# Fitting a minibinder to a DUF192 protein

An arginine on one of the target's strands offered a binder two kinds of contact: a backbone to hydrogen-bond with and a long side chain to lean against. It belonged to a DUF192 domain-containing protein from a Geminicoccaceae bacterium, shown here as what may be a single domain.

The target: MLILALGLAGGPPAPAPLARESFSTSELWIGTSSTRHRFVVEMADTPARRSQGLMFRESMPIDRGMLFDFGRIQDVAMWMRNTLIPLDMLFINADGTIHHIIVAAEPQTDTTRSSNGKVAAVLELNGHVSELLGISVGDTVYHAMFGNELVHPPGAAAGN

The starting binder, 64 residues long: MIKFKILENGFAEIYKDDEFLKNPKRILVEEDGKFYLYNSNFVDEVDSFETLEEAEEFVEMLGV

A model of the two together, with the target as the first chain:
């Protein structure tokens, strides 16, 4: 689901199901007070990729997600149009800190969900994952786009 | 006592002595009638079980 709410018209509207973008993947870590969690995320880094998002996906592995890179800091609004699975939406500041979380957005709803302020990115995870892992506002997302990528992260060192 | 509550998407909340367990070391996922137990860092190898009770007993023995 994708709506770009701020002065950026976004890319073309999401087309019929046959028009599909391809997505590169990258590694991302989320650090909490107790541990770090590794995800492999698809990159929604062009208008067309952002418009398509996770539409029509019938499932997604628990350790996967999609990172929406808007290329600049702005207010954003997201929706669940044509999105078949519940998603957590994590709105992320330019420094990688989590600004706002929407838990388990209801599938196939057009209701827009606001970032509640300017953000650099949105990370979509399977619904409830943020709660199940104890991920909270103020936690840090580590990824190259924020300039804070972890070097040789030691998996479970903090979460024993 | 460890109990898993399976959510609509197959992911499980963990309760210890009837309290929701925050920051668990392990996460359970149900898929097609089987149960997969991940380390919460998502790096280490998963364990699998045929029944929910087996998964509950395994985590009970290891500690949360």
């Amino acid at each position: 689901m994708l709506i770009l709410a701020l002065g950026l018209a976004g890319g073309p509207p999401a087309p019929a199901p046959l028009a599909r973008e391809s997505f590169s993947t990258s590694e991302l870590w989320i650090g909490t007070s107790s541990t770090r969690h590794r995800f492999v995320v698809e990159m929604a880094d062009t208008p067309a990729r952002r418009s398509q998002g996770l539409m029509f996906r019938e499932s997604m592995p628990i350790d996967r997600g999609m990172l929406f890179d808007f290329g600049r800091i702005q207010d954003v609004a997201m929706w669940m149009r044509n999105t078949l699975i519940p998603l957590d939406m994590l709105f992320i500041n330019a420094d990688g800190t989590i600004h706002h979380i929407i838990v388990a957005a209801e599938p196939q709803t057009d209701t827009t969900r606001s970032s509640n302020g300017k953000v650099a990115a949105v990370l979509e995870l399977n619904g409830h994952v943020s709660e199940l892992l104890g991920i909270s506002v103020g936690d840090t997302v580590y990824h190259a786009m924020f300039g804070n990528e972890l070097v040789h992260p030691p998996g479970a060192a903090a979460g024993n | 006592m460890i109990k898993f509550k399976i959510l609509e998407n197959g992911f499980a909340e963990i309760y210890k002595d009837d309290e929701f367990l925050k920051n668990p070391k392990r996460i359970l996922v149900e898929e097609d009638g089987k149960f997969y137990l991940y380390n919460s860092n998502f790096v280490d190898e998963v364990d699998s079980f045929e029944t929910l009770e087996e998964a509950e007993e395994f985590v009970e023995m290891l500690g949360v």

Every structure and binding outcome here was computed, and none was checked by experiment. At each step, a script made replacements in the best design so far, which we will call the template.

## The binder's strands and the loop beside target R38

Step 1 combined R26Y, V29M and N41E, and if tested, it was expected to fall far behind the template. Binder R26 had made no lasting contact, V29 had touched target I62, and N41 had paired backbones with target R38. The variant could not be placed reliably, so its contacts offered no explanation.

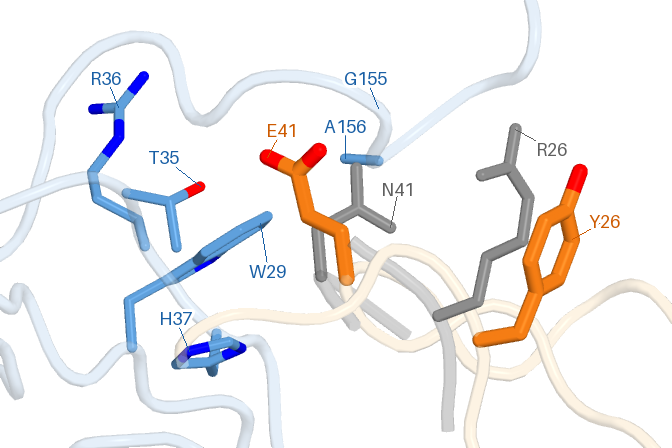
N41E and R26Y near target W29, T35 and R36, with old side chains gray, new ones orange and target residues blue. Here and below, any dashes link polar atoms that lie close in one sampled model; the text follows the consensus of the predictions, so the two can differ.

Step 2, with F11Y, E13D and F42Y, scored far below the template in the prediction. The binder's F11 had rested on target I62, N126, V129 and L132, its E13 on L132, and its F42 on R38, F39, I62, D63 and L133. No dependable pose emerged, perhaps because tyrosine hydroxyls are costly to bury on such greasy surfaces.

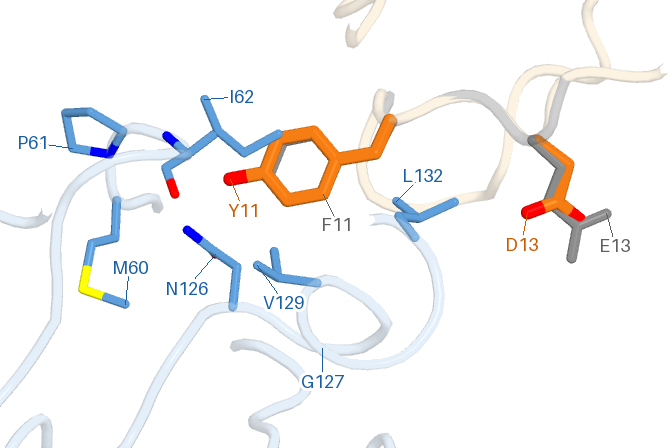
F11Y and E13D, overlaid on the earlier pose, near target I62, V129 and L132.

Step 3 brought L7V, A12V and V43E, probably making a much worse binder. The old residues had met target H128, grazed L132, and leaned on W29 and R38, respectively. Glutamate can pair with arginine, but the uncertain placement gave no evidence of that here.

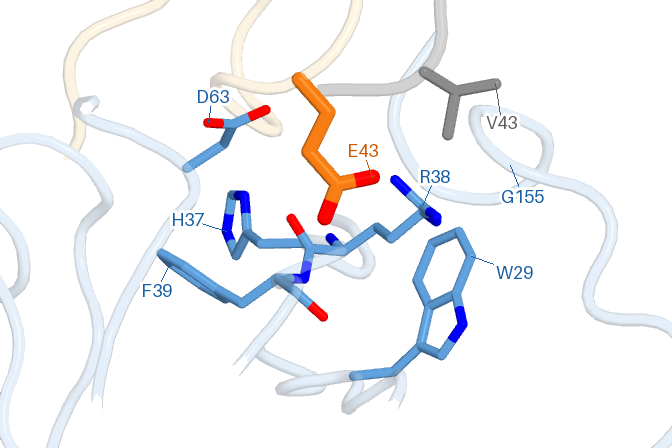
V43E, overlaid on the earlier pose, near target W29 and R38.

With F11W, E13L and F42L in step 4, the modelled hold was far weaker. Both phenylalanines had touched target I62, and no convincing arrangement replaced theirs. All the new residues were hydrophobic, which suggested that shape mattered as well as greasiness.

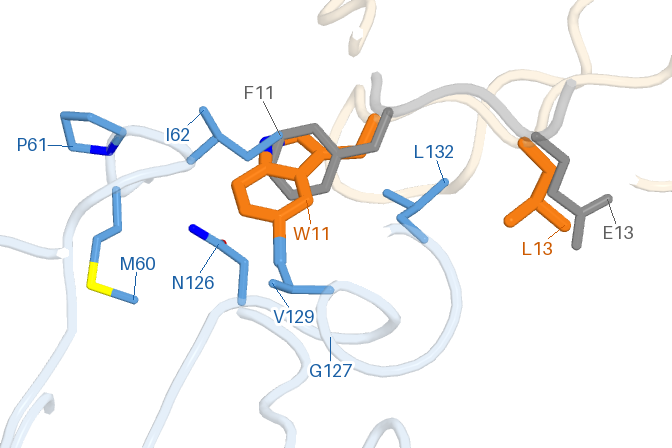
F11W and E13L near target I62, V129 and L132.

The E8L, V29I and F42D variant of step 5 was predicted to bind far worse, and its position was unresolved. Leucine could not keep binder E8's hydrogen bond to target H128, while aspartate put a negative charge where a ring had met target F39 and D63. Either could have hurt.

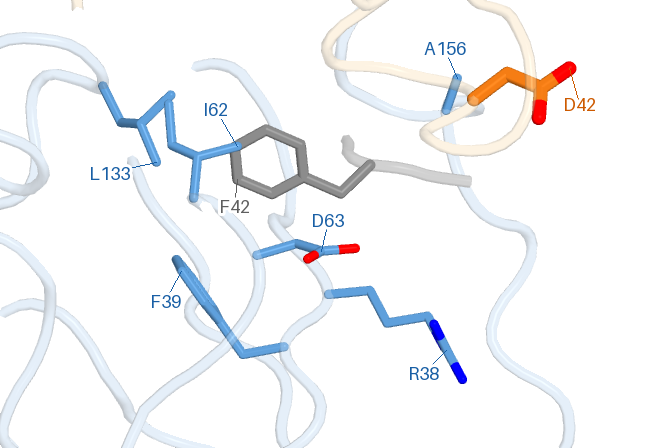
F42D, overlaid on the earlier pose, near target F39, I62 and D63.

Step 6, F20I with N41E, was a predicted regression. Binder position 20 lost its faint touch on target E131. Binder E41 kept the backbone pairing with target R38 and traded packing on G155 for a hydrogen bond to T35. These modest changes did not explain the decline.

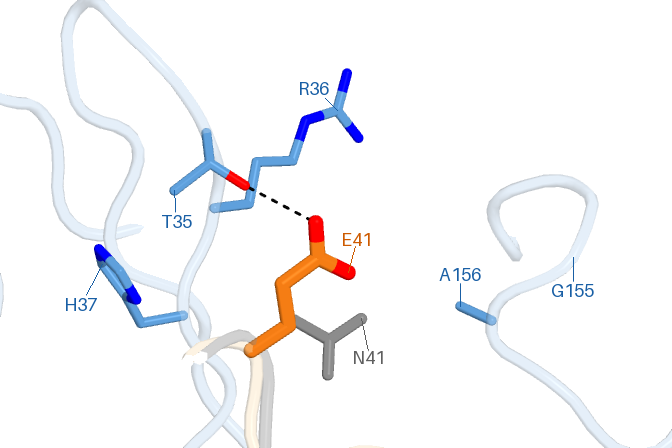
N41E near target T35, R36 and G155.

Step 7 paired R26Y with V43F, and if tested, it was expected to come out ahead. Binder Y26, like the arginine before it, made no steady contact. Where V43 had touched target W29 and R38, F43 lay against target R38, F39, I62, D63 and L133, the patch previously held by binder F42.

That neighbouring ring moved over to target W29. Binder N41 gained hydrogen bonds to target T35 and the R36 backbone, while binder Y38 left target I62. Adjacent rings plausibly covered this surface better, although neither replacement was tried alone. Both entered the template.

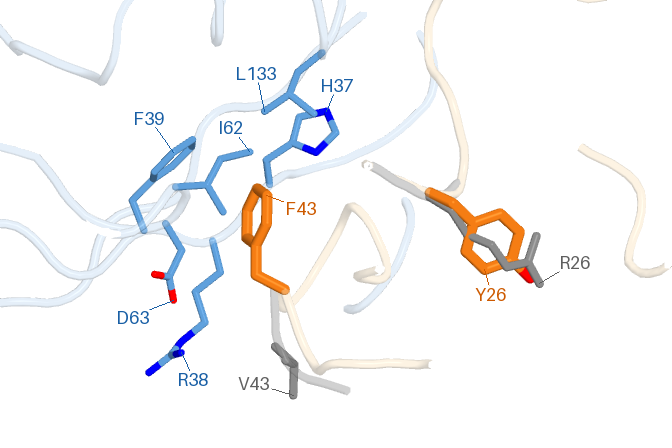
V43F and R26Y, with the old binder overlaid on the new pose, near target F39, I62 and L133.

## Around target H128, L132 and L133

Step 8 introduced E8T, N41I and F43Y, and the calculation placed it far below the template, without a trustworthy pose. Threonine may have fallen short of target H128, isoleucine had no side-chain hydrogen bonds to offer target T35 or R36, and tyrosine added a hydroxyl to a well-packed ring.

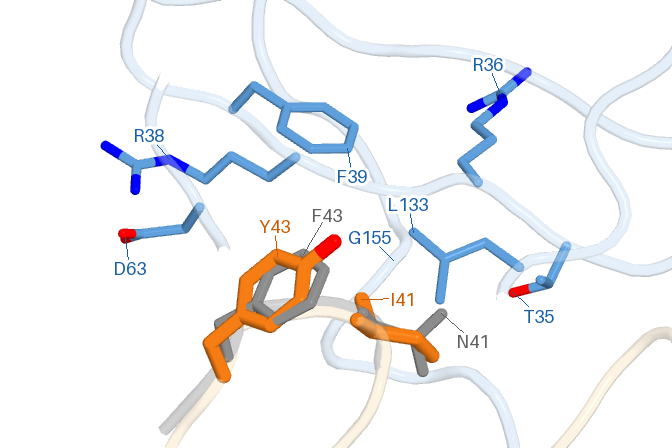
F43Y and N41I near target T35, R38 and F39.

Step 9, with L7Q, E13K and I27E, probably gave a far poorer binder. The binder's L7 had covered target H128 and L132, its E13 had touched L132, and its I27 had met I62 and L133. The variant found no clear position, possibly because polar groups now faced those hydrophobic residues.

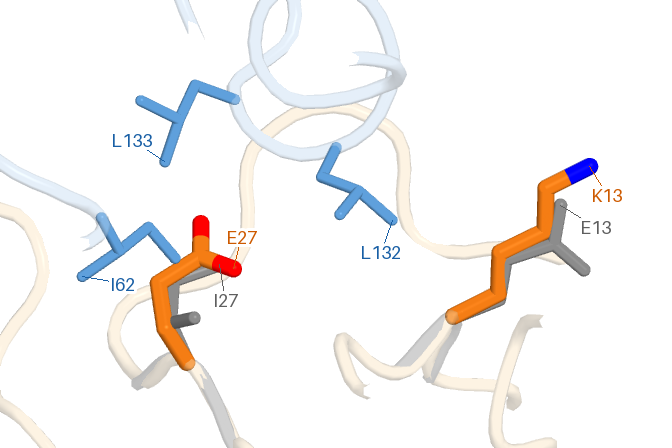
I27E and E13K, overlaid on the earlier pose, near target I62, L132 and L133.

With L7V and E8L in step 10, the computed grip was much weaker and the placement doubtful. Both original residues had engaged target H128. Shortening one and removing the other's hydrogen-bonding group may have loosened this edge.

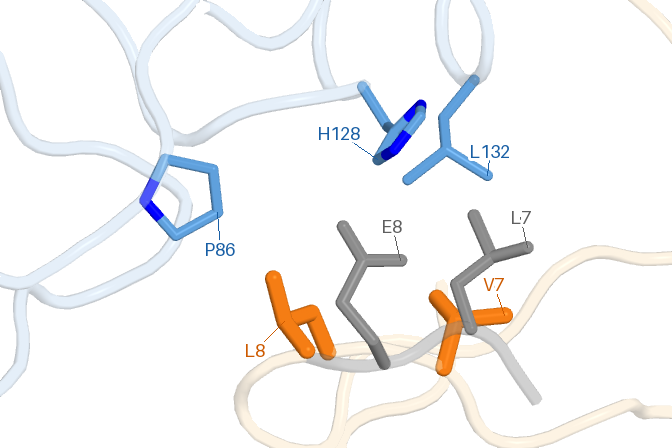
E8L and L7V near target P86, H128 and L132.

The F11W, N23Q and N41H variant of step 11 was expected to bind much worse. Binder W11 kept the phenylalanine's partners. Binder Q23 retained the hydrogen bond to target S34 and added bonds to T32 and the G134 backbone, while binder H41 lost target T35 but settled against W29 and R36. The contacts did not explain the drop, a reminder that a busier interface need not be a better one.

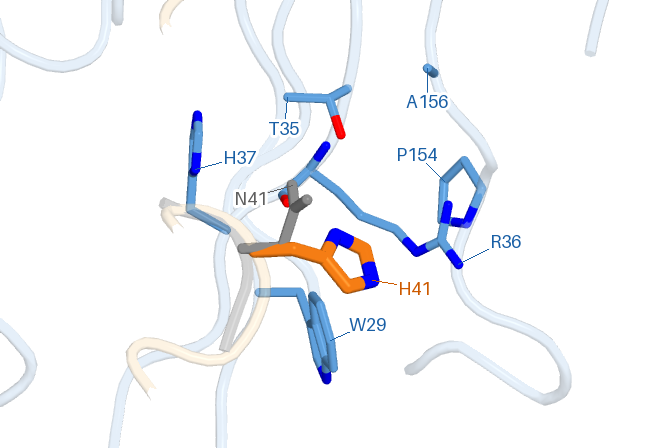
N41H near target W29, T35 and R36.

Step 12, A12S with P24V, was a large predicted setback. Binder S12 grazed target L132 as alanine had, but V24 only brushed that leucine, where proline had packed against it. Binder F11 and E13 also lost it, and binder E8 lost its hydrogen bond to target H128. The replacements seemed to have unsettled their surroundings.

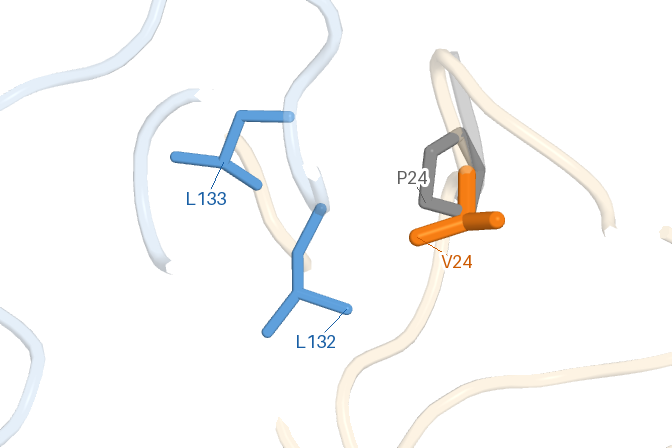
P24V near target L132 and L133.

## The binder's aromatic residues and flanking loops

Step 13 made P24Q, F42Y and F43P, and in a test it was expected to trail far behind. The binder's P24 had met target L132, its F42 had lain on W29, R38, P154 and G155, and its F43 had covered the F39 patch. The new pose was unreliable. Proline removes the aromatic ring and restricts the backbone, which may have disrupted the loop.

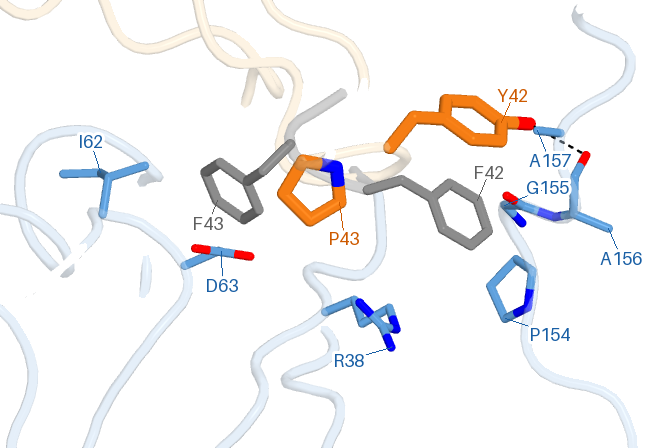
F42Y and F43P near target R38, I62 and P154.

Step 14, N23D with F43P, ranked far below the template in the prediction, with no settled pose. It put a charge at binder position 23, the hydrogen-bond partner of target S34, and again removed the ring facing target F39. Their effects could not be separated.

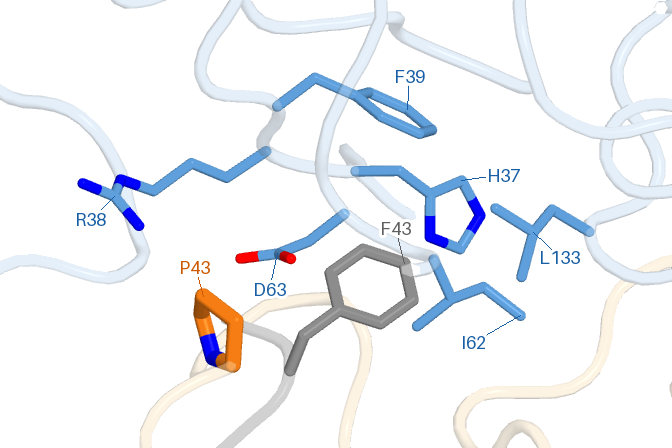
F43P near target F39, I62 and L133.

Step 15 brought F11M and A12I, probably a much weaker binder, and left the placement uncertain. Flexible methionine may have matched target I62 and V129 less well than a flat ring, and isoleucine may have crowded a spot where alanine just reached target L132.

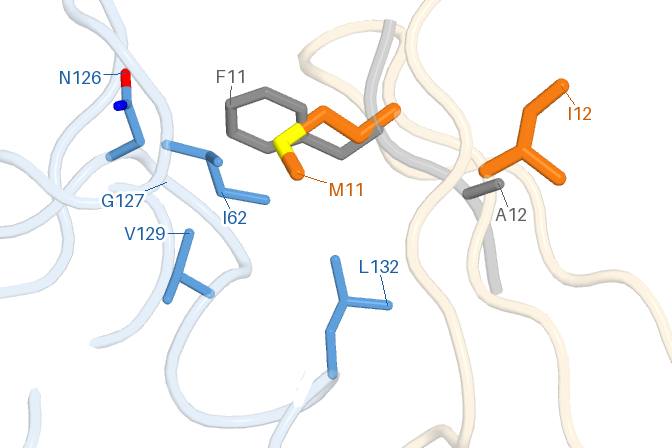
F11M and A12I, overlaid on the earlier pose, near target I62, V129 and L132.

With N9E and A12V in step 16, the predicted hold was far weaker, and no credible pose emerged. Binder N9 had hydrogen-bonded to the backbone of target G127. Glutamate lacks asparagine's side-chain donor, a possible cause, though position 12 had also grown.

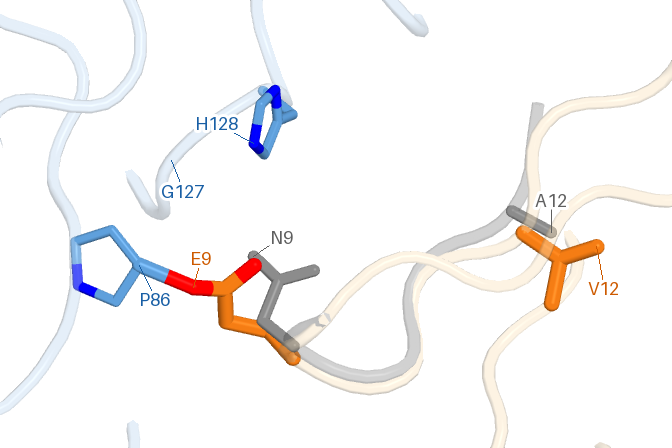
N9E and A12V near target P86, G127 and H128.

The I27Q and F43P variant of step 17 was modelled as binding far worse. Both old side chains had pressed on target I62 and L133, so losing that hydrophobic cover could explain why it had no definite position.

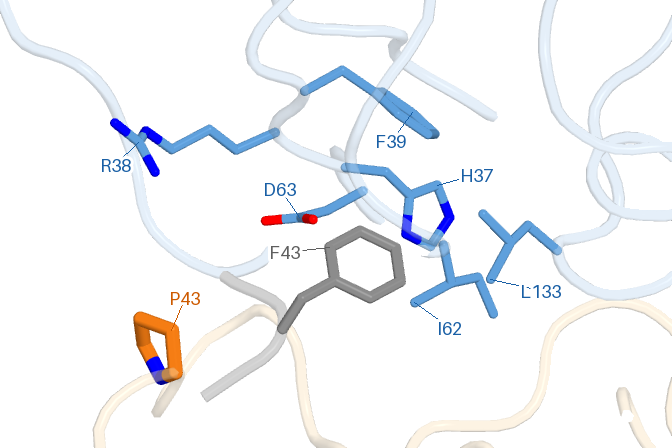
F43P, overlaid on the earlier pose, near target F39, I62 and L133.

Step 18, with F20L, N41S and F43P, was a steep computed regression with an uncertain pose. Binder F20 had only skimmed target E131, whereas N41 had bonded to target T35, R36 and R38. Every variant carrying F43P fared badly, making the lost ring a suspect, though it was never tried alone.

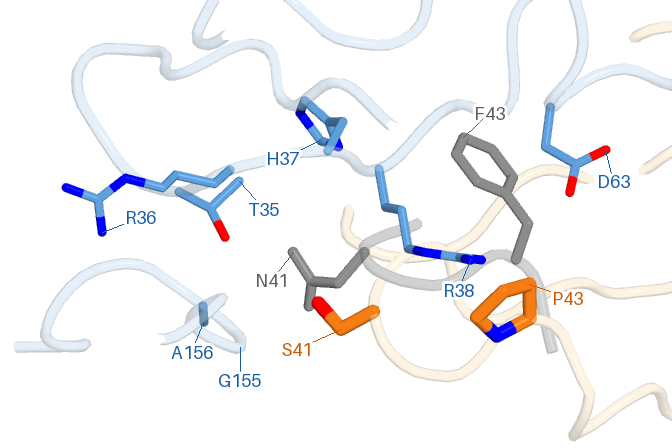
N41S and F43P, overlaid on the earlier pose, near target T35, R36 and R38.

Step 19 combined N23M, V29M and N41E, and if tested, it was expected to finish ahead of the template. Binder M23 gave up the hydrogen bond to target S34 and grazed L132, while binder M29 touched target I62 more lightly than valine had. Binder E41 lost the bonds to target T35 and R36, kept the R38 backbone pairing and leaned on W29.

Elsewhere, binder E8 and N9 reached target P86, and binder P24 met target S34, while binder E13 and F42 left target L132 and G155, respectively. A small shift in the overall fit may have helped. All three replacements were kept.

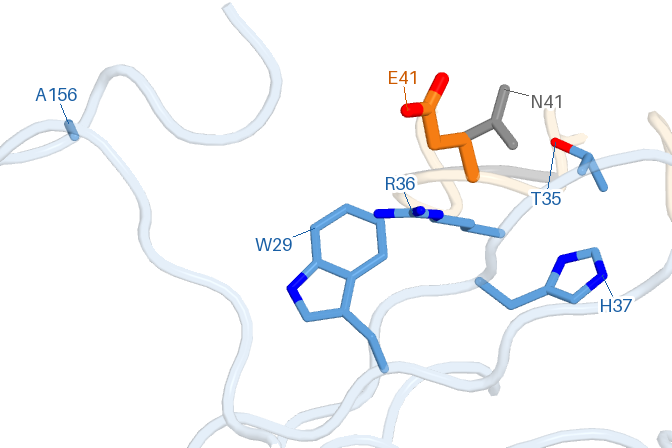
N41E near target W29, T35 and R36.

## The whole interface

The best design came from step 19. It carried N23M, R26Y, V29M, N41E and V43F, and was predicted to bind far better than the start, with a confidently modelled interface. Three of those replacements had fared very badly together in step 1, so their effect appeared to depend on the rest of the binder.

The final binder: MIKFKILENGFAEIYKDDEFLKMPKYILMEEDGKFYLYNSEFFDEVDSFETLEEAEEFVEMLGV

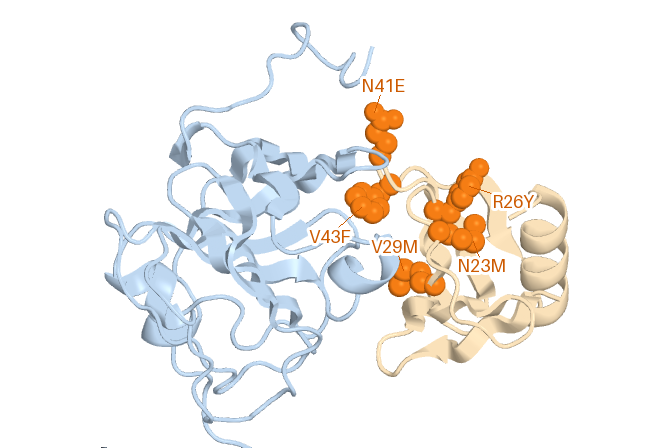
The final complex, with the target pale blue, the binder pale orange and side chains that differ from the start as orange spheres.

So what did this target want? The predictions favored phenylalanine at binder position 11 against target I62, V129 and L132, at 43 against target F39, I62 and L133, and at 42 against target W29 and R38. Hydrophobic binder I27 shared the central patch. At one edge, binder L7 packed on target H128, while polar E8 and N9 hydrogen-bonded to target H128 and G127. At the other, binder S40 bonded to target H37, and binder position 41, as asparagine or glutamate depending on context, paired backbones with target R38.

The predictions disfavored combinations that put proline at binder position 43, polar residues at 27, larger residues at 12, or substitutes for those phenylalanines or for P24. Because replacements always came in groups, each of these preferences remained an inference.